The target was a GyrI-like domain-containing protein from Bacillus.

Target sequence: MNDKIVEKEPFQVISKALEVTVKDDQNKKDIPAFWDELNHNGFTDSLKPHIGPLGFLGVCMDFNDQADTFHYVIGVEKTTADTPAGCIEKSIPAAA

Starting nanobody, numbered sequentially rather than by an antibody scheme: QVQLQESGGGLVQPGGSLRLSCAASGLTFRAYATGWFRQAPGKEREFVAMIIKLLDRTDYADSVKGRFTISRDNGKNTVYLQMDSLKPEDTAVYYCAASREVIYGRNRRYIFQSWGQGTQVTVSS

Every structure and binding outcome here was predicted from a modeled interface, not measured.

Once Ile103Tyr/Arg106Gln/Phe112Glu was introduced into CDR3, the nanobody became a weaker predicted binder. Ile103 had rested against the target's Val59 and Ile92, while the other two residues only grazed the surface. A bulky tyrosine may have crowded that hydrophobic spot, but without a reliable pose no single change could be blamed.

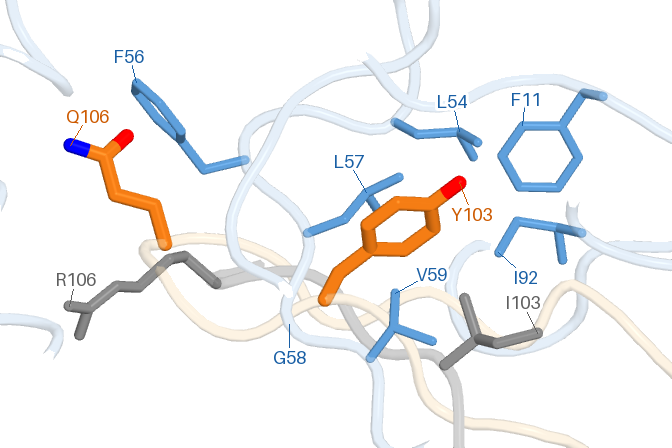
Ile103Tyr/Arg106Gln overlaid on the parent pose near target Phe56, Val59 and Ile92, with old side chains gray, new ones orange and target residues blue. In every panel, a dashed line is a polar contact in that particular model; the text goes by what most predictions agree on, which may be fewer bonds.

The binder was next altered by Tyr104Leu/Phe112Arg/Gln113Met. Its predicted grip stayed about the same, so the parent sequence was retained. Leu104 gave up the tyrosine's packing and its hydrogen bond to target Tyr72, but preserved the backbone hydrogen bond to target Gly58, which may have mattered more. Met113 lost contact with target Ala95.

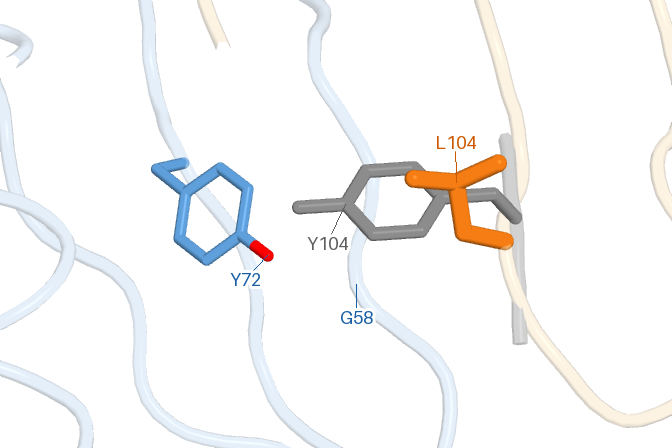
Tyr104Leu beside target Gly58 and Tyr72.

Against the target, the Tyr32Trp/Leu54Val/Ile103Met/Tyr104Gln variant was predicted to perform worse than the parent sequence. All four original residues had made contacts, including CDR1 Tyr32 and CDR2 Leu54, which both leaned on target Phe63. Disturbing all three binding loops together may have been too much, and no dependable pose emerged.

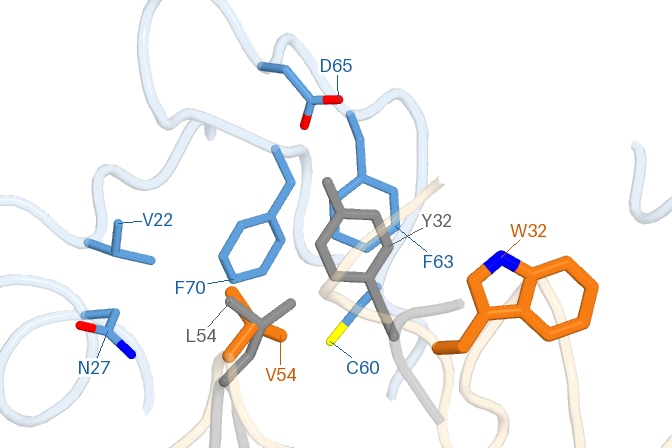
Leu54Val/Tyr32Trp near target Val22, Asn27, Phe63 and Asp65.

With Tyr32Pro/Arg100Ser/Tyr110Leu/Gln113Glu, predicted binding suffered. Proline could neither supply Tyr32's aromatic ring nor donate its hydrogen bond to target Asp65. That was one possible cause among several, since the variant could not be placed with confidence.

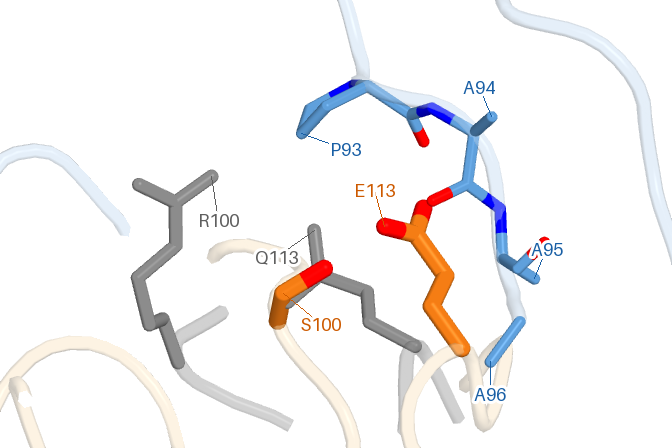
Gln113Glu/Arg100Ser overlaid on the parent pose, with target Pro93 through Ala96.

For Glu101Pro/Val102Tyr/Tyr110Leu/Ser114Asp, there was reason to expect weaker binding. Glu101 had lain against target Met61 and Pro93, and Val102 had paired its backbone with target Cys60. A rigid proline next to a large tyrosine might have distorted this pairing, although the pose was too uncertain to tell.

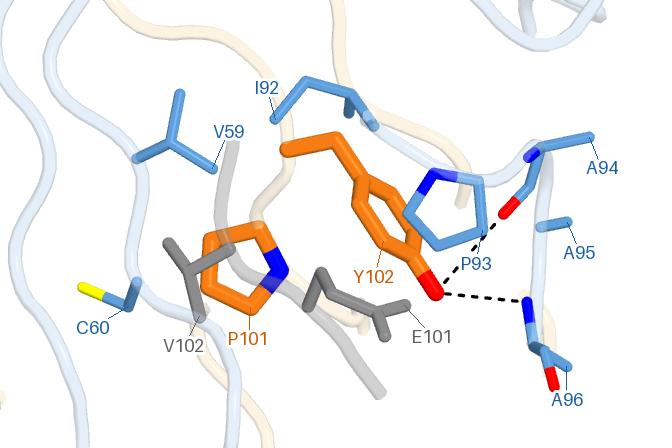
Val102Tyr/Glu101Pro near target Val59, Cys60 and Pro93.

The binder with Ile111Leu was predicted to outbind the parent sequence by a wide margin, and took its place. This CDR3 residue kept its contact with target Phe11 and exchanged target Val6 for Ala96 as the pose shifted. Leucine is the same size as isoleucine but branches farther from the backbone, which may have let the loop settle more comfortably.

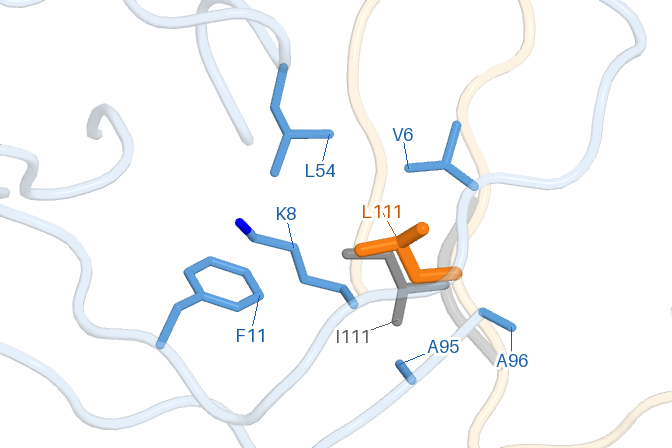
Ile111Leu among target Val6, Phe11 and Ala96.

Once Ala31Thr/Ile103Val/Arg109Phe/Gln113Leu was introduced, the nanobody became a tighter predicted binder, and this variant became the parent sequence. The pose moved again. Thr31 in CDR1 reached target Phe63, Val103 traded target Ile92 for Phe11, Leu57 and Val59, and Leu113 met target Glu7. Where Arg109 had only brushed the target, Phe109 lay against its Ile5 and formed backbone hydrogen bonds with its Lys4 and Val6. Both the hydrophobic packing and the strand-like pairing could have helped, but no change was tested alone.

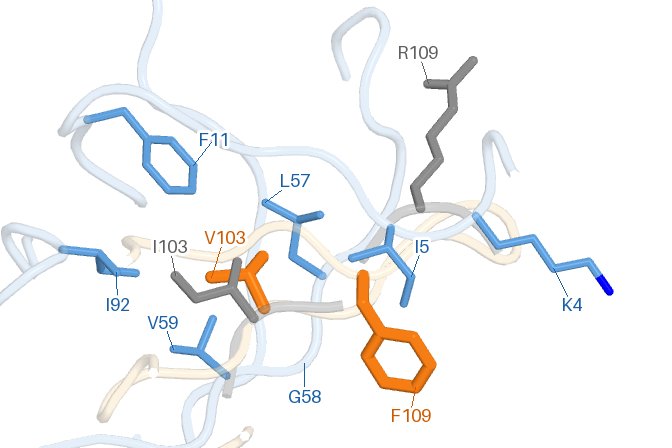
Ile103Val/Arg109Phe with target Lys4, Ile5, Phe11, Leu57 and Val59.

The binder was then altered by Tyr110Trp. Its modeled grip was essentially unchanged, and the parent sequence stood. Tryptophan kept the tyrosine's contacts with target Val6, Lys8 and Leu54 and added Leu57. The site apparently had room for a larger ring without rewarding it.

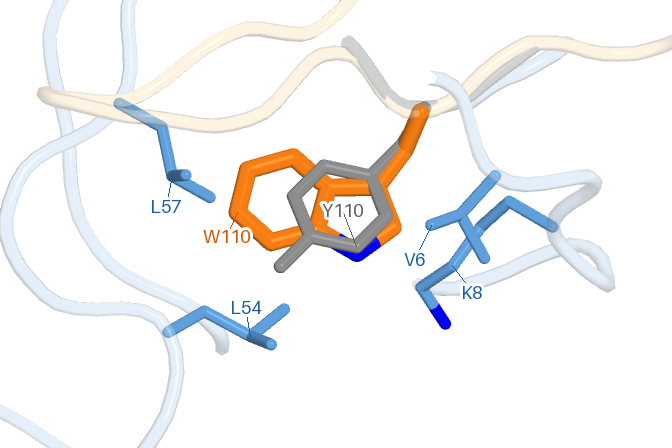
Tyr110Trp against target Val6, Lys8, Leu54 and Leu57.

The Arg106Gly variant was predicted to perform on par with the parent sequence and was not adopted. Arg106 had hydrogen-bonded to the backbone of target Pro53 and rested on target Leu54 and Gly55. Glycine lost all of this, while binder Glu101 gained contacts with target Ile92 and Ala94. Either these compensated or the arginine had contributed little.

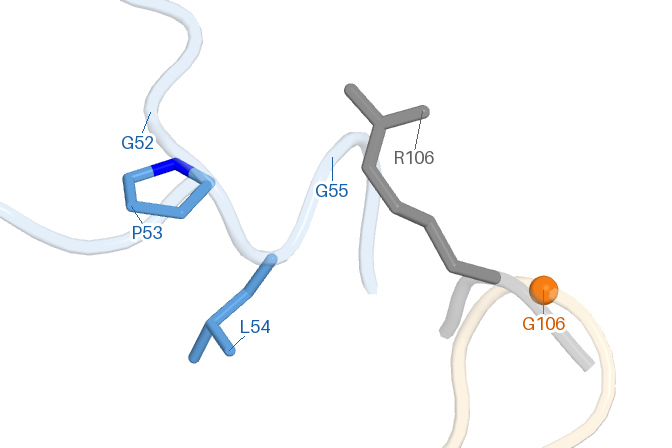
Arg106Gly beside target Pro53, Leu54 and Gly55.

With Tyr110Leu alone, predicted binding declined. Leucine still touched target Val6 and Leu54 but no longer Lys8, and the binder's framework Phe47 came away from target Asn2 and Ile5. In this setting, the smaller side chain seemed to support the target's N-terminal stretch less well.

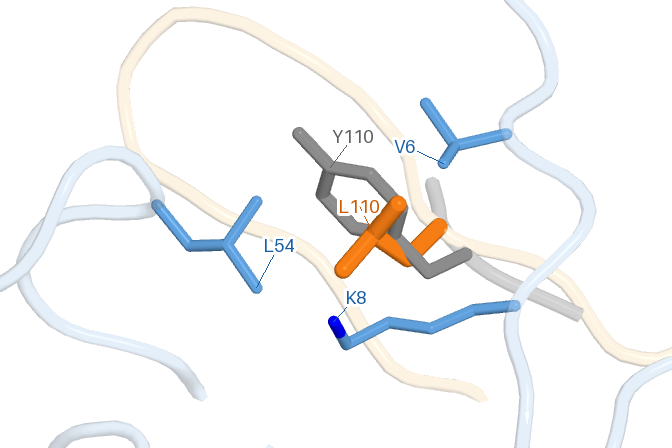
Tyr110Leu near target Val6, Lys8 and Leu54.

There was reason to expect that Arg100Asn/Val103Asn/Tyr110Glu made binding much weaker. Arg100 had lain on target Phe63, and Val103 and Tyr110 had covered largely hydrophobic patches. Burying polar or charged groups there would cost them their contact with water, a plausible explanation, though no trustworthy pose was found.

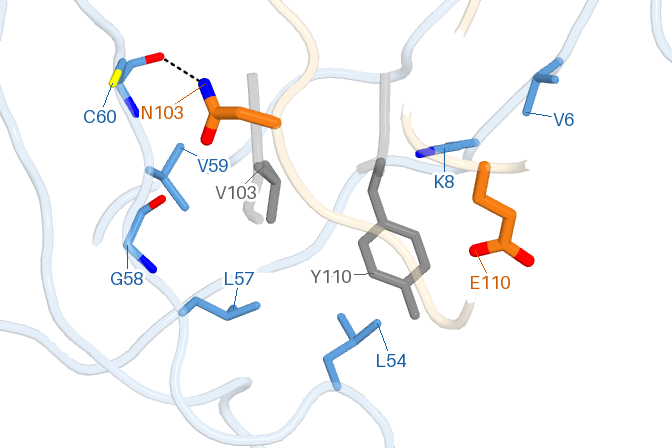
Val103Asn/Tyr110Glu near target Val6, Lys8, Leu57 and Val59.

The binder with Thr34Met/Arg106Gly/Tyr110Leu was predicted to outbind the parent sequence and was carried forward. Leu110 now held target Val6 and Lys8 and reached Phe11 instead of Leu54, while framework Phe37 gained contact with target Ile5. Neither Met34 in CDR1 nor Gly106 touched the target steadily. Separately, Arg106Gly had been neutral and Tyr110Leu unfavorable, so the gain presumably came from the combination or from an indirect effect of Met34.

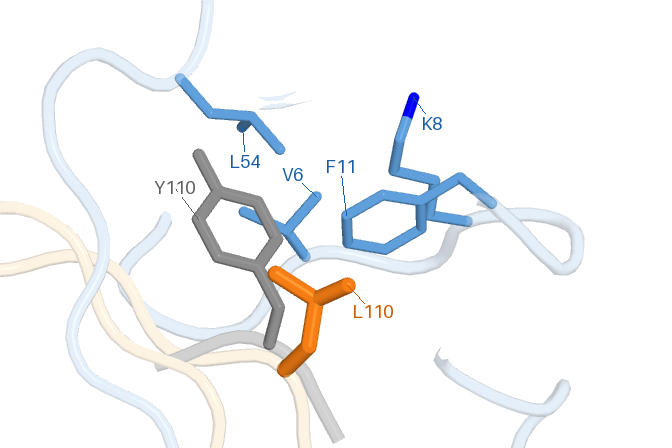
Tyr110Leu with target Val6, Lys8, Phe11 and Leu54.

Once Leu110Phe was introduced, the nanobody became a weaker predicted binder. Like the earlier tyrosine, phenylalanine contacted target Leu54 rather than Phe11, and binder Arg108 lost its hydrogen bond to the backbone of target Pro53. Aromatic rings had served well here before, so the preferred shape appeared to depend on the rest of the binder.

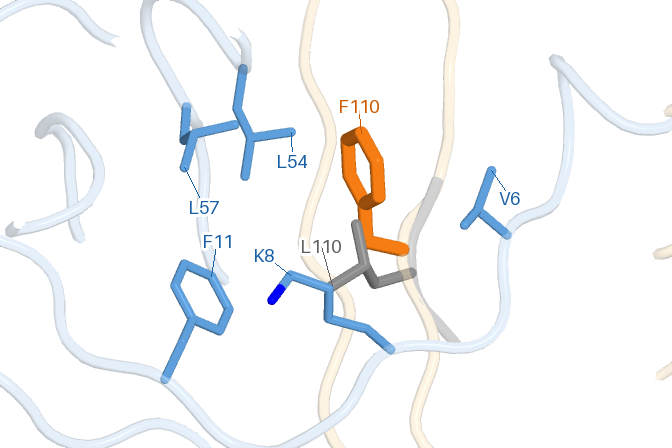
Leu110Phe among target Val6, Lys8, Phe11 and Leu54.

The binder was altered by Asp56Asn/Phe109Gly/Leu110Asp/Leu113Asp. Its predicted grip was greatly loosened. These changes removed the charge behind CDR2 Asp56's salt bridge to target Lys28, put flexible glycine in the paired backbone at 109, and brought a charge to the hydrophobic contact at 110. Any of these could have hurt, and the model settled on no clear pose.

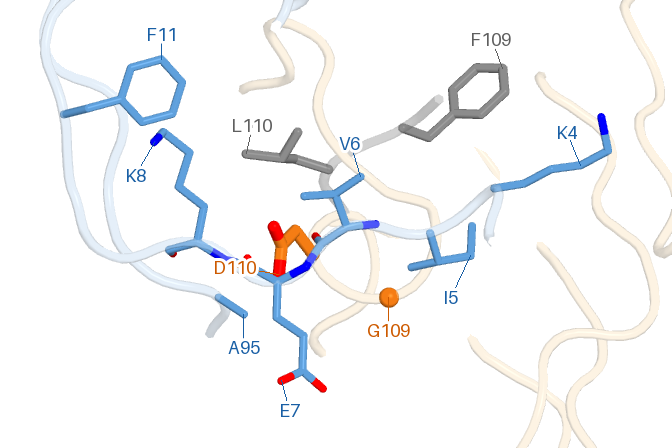
Leu110Asp/Phe109Gly overlaid on the parent pose near target Lys4, Val6, Lys8 and Phe11.

Against the target, the Thr28Pro/Arg100Ser/Tyr104Phe/Gly105Ser variant was predicted to perform far worse than the parent sequence. Target Asp65 lost both a hydrogen bond from CDR1 Thr28 and a salt bridge from Arg100. Phe104 kept its backbone pairing but lacked the hydroxyl that had bonded to target Tyr72. Ser105 gained a hydrogen bond to the backbone of target Leu54, evidently too little to offset the combined losses.

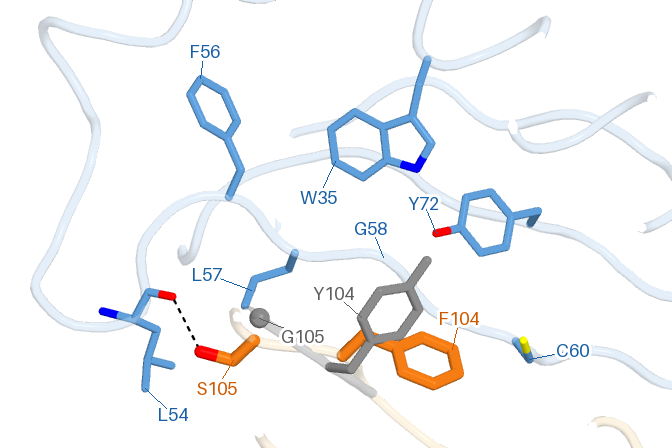
Tyr104Phe/Gly105Ser near target Leu54, Gly58, Cys60 and Tyr72.

With Phe112Leu, predicted binding suffered badly. Both side chains lay against target Pro93, Ala94 and Ala95, so the contacts did not explain the drop. The flat ring may have covered this stretch better or braced CDR3. Arginine had been tolerated here in an earlier combination, but at that stage the position was only at the fringe of the interface.

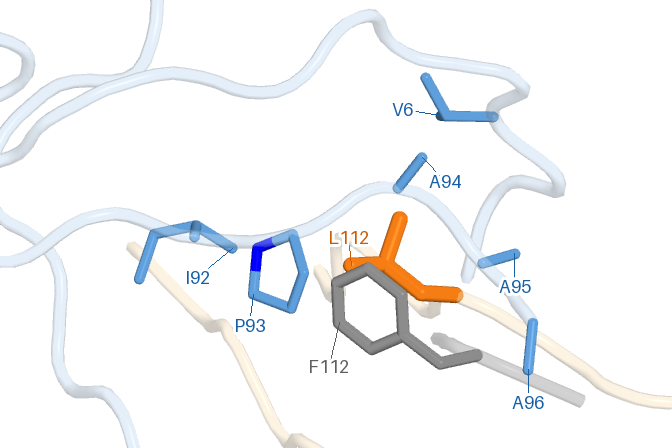
Phe112Leu beside target Pro93, Ala94 and Ala95.

The CDR2 change Leu54Met was expected to make binding neither stronger nor weaker, and it was not kept. Methionine preserved the backbone hydrogen bond to target Asn27 and the packing on target Phe63 and Phe70, and also reached Cys60. Either hydrophobic side chain seemed adequate for this aromatic patch.

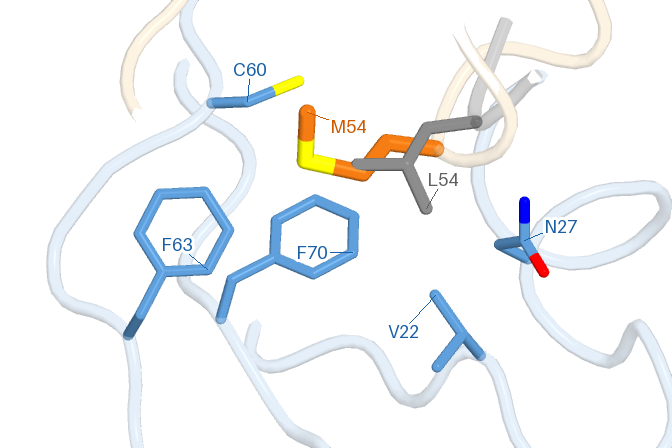
Leu54Met with target Asn27, Cys60, Phe63 and Phe70.

The binder with Asp59Gly was predicted to match the parent sequence, which stayed in place. This CDR2 aspartate had only skimmed target Lys4, and glycine merely skimmed target Asp3. A few contacts formed elsewhere, but the position seemed too peripheral to matter much.

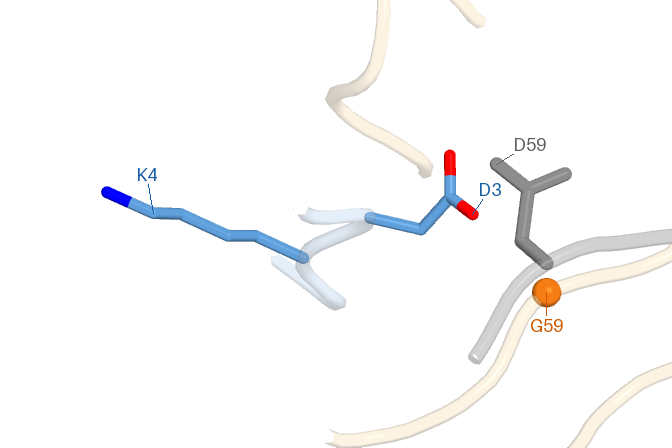
Asp59Gly near target Asp3 and Lys4.

Once Asp56Glu/Gly105Ser/Arg108Asn was introduced, the nanobody became a much weaker predicted binder. In a shifted pose, the longer Glu56 lost the salt bridge to target Lys28 and sat near target Asp25, where like charges would repel. Asn108 kept contact with target Val6 but lost the hydrogen bond to Pro53. As in the other Gly105Ser variant, the serine bonded to the backbone of target Leu54 while the binder's own Leu54 lost its bond to target Asn27. The serine may have displaced the loops, but it was never tested alone.

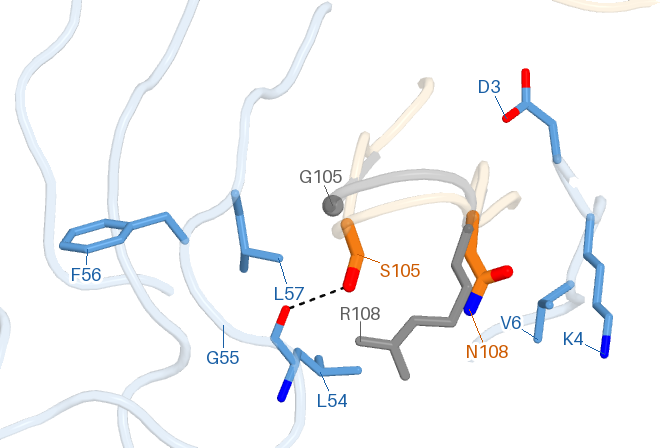
Arg108Asn/Gly105Ser near target Val6, Leu54 and Phe56.

The best design overall carried Ala31Thr/Thr34Met/Ile103Val/Arg106Gly/Arg109Phe/Tyr110Leu/Ile111Leu/Gln113Leu. It had a confidently modeled interface and was predicted to bind far better than the starting nanobody.

Final sequence: QVQLQESGGGLVQPGGSLRLSCAASGLTFRTYAMGWFRQAPGKEREFVAMIIKLLDRTDYADSVKGRFTISRDNGKNTVYLQMDSLKPEDTAVYYCAASREVVYGGNRFLLFLSWGQGTQVTVSS

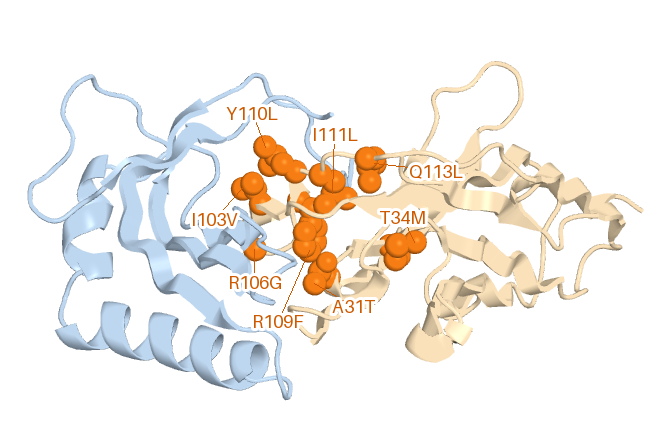
The final complex, with the target pale blue, the binder pale orange and side chains that differ from the start as orange spheres.

For this target, the predictions favored a CDR3 that paired backbone to backbone in two places: Val102 and Tyr104 with the target strand at Cys60 and Gly58, and Phe109 with target Lys4 and Val6. Around these pairings they favored hydrophobic side chains of particular shapes. A compact valine at 103 sat on target Leu57, Val59 and Ile92, and framework Phe37 and Phe47 covered target Ile5. The clearest single-change preferences were leucine over isoleucine at 111 and phenylalanine over leucine at 112. Leucine was preferred at 110 only in the later background, where it reached target Phe11.

Beyond CDR3's pairings, the predictions favored leucine or methionine at binder position 54, against target Phe63 and Phe70. The best design also matched the surrounding polar groups, with Asp56 facing target Lys28, Thr28 and Arg100 facing target Asp65, and Arg30 facing target Asp68. The binder's side chains at 59 and 106 appeared dispensable.

The predictions argued against polar or charged replacements for Val103 and Leu110, proline in the contacting loops, serine at 105, and breaking the salt bridges. Those warnings came from combined changes, so each was less certain than a result from a single change.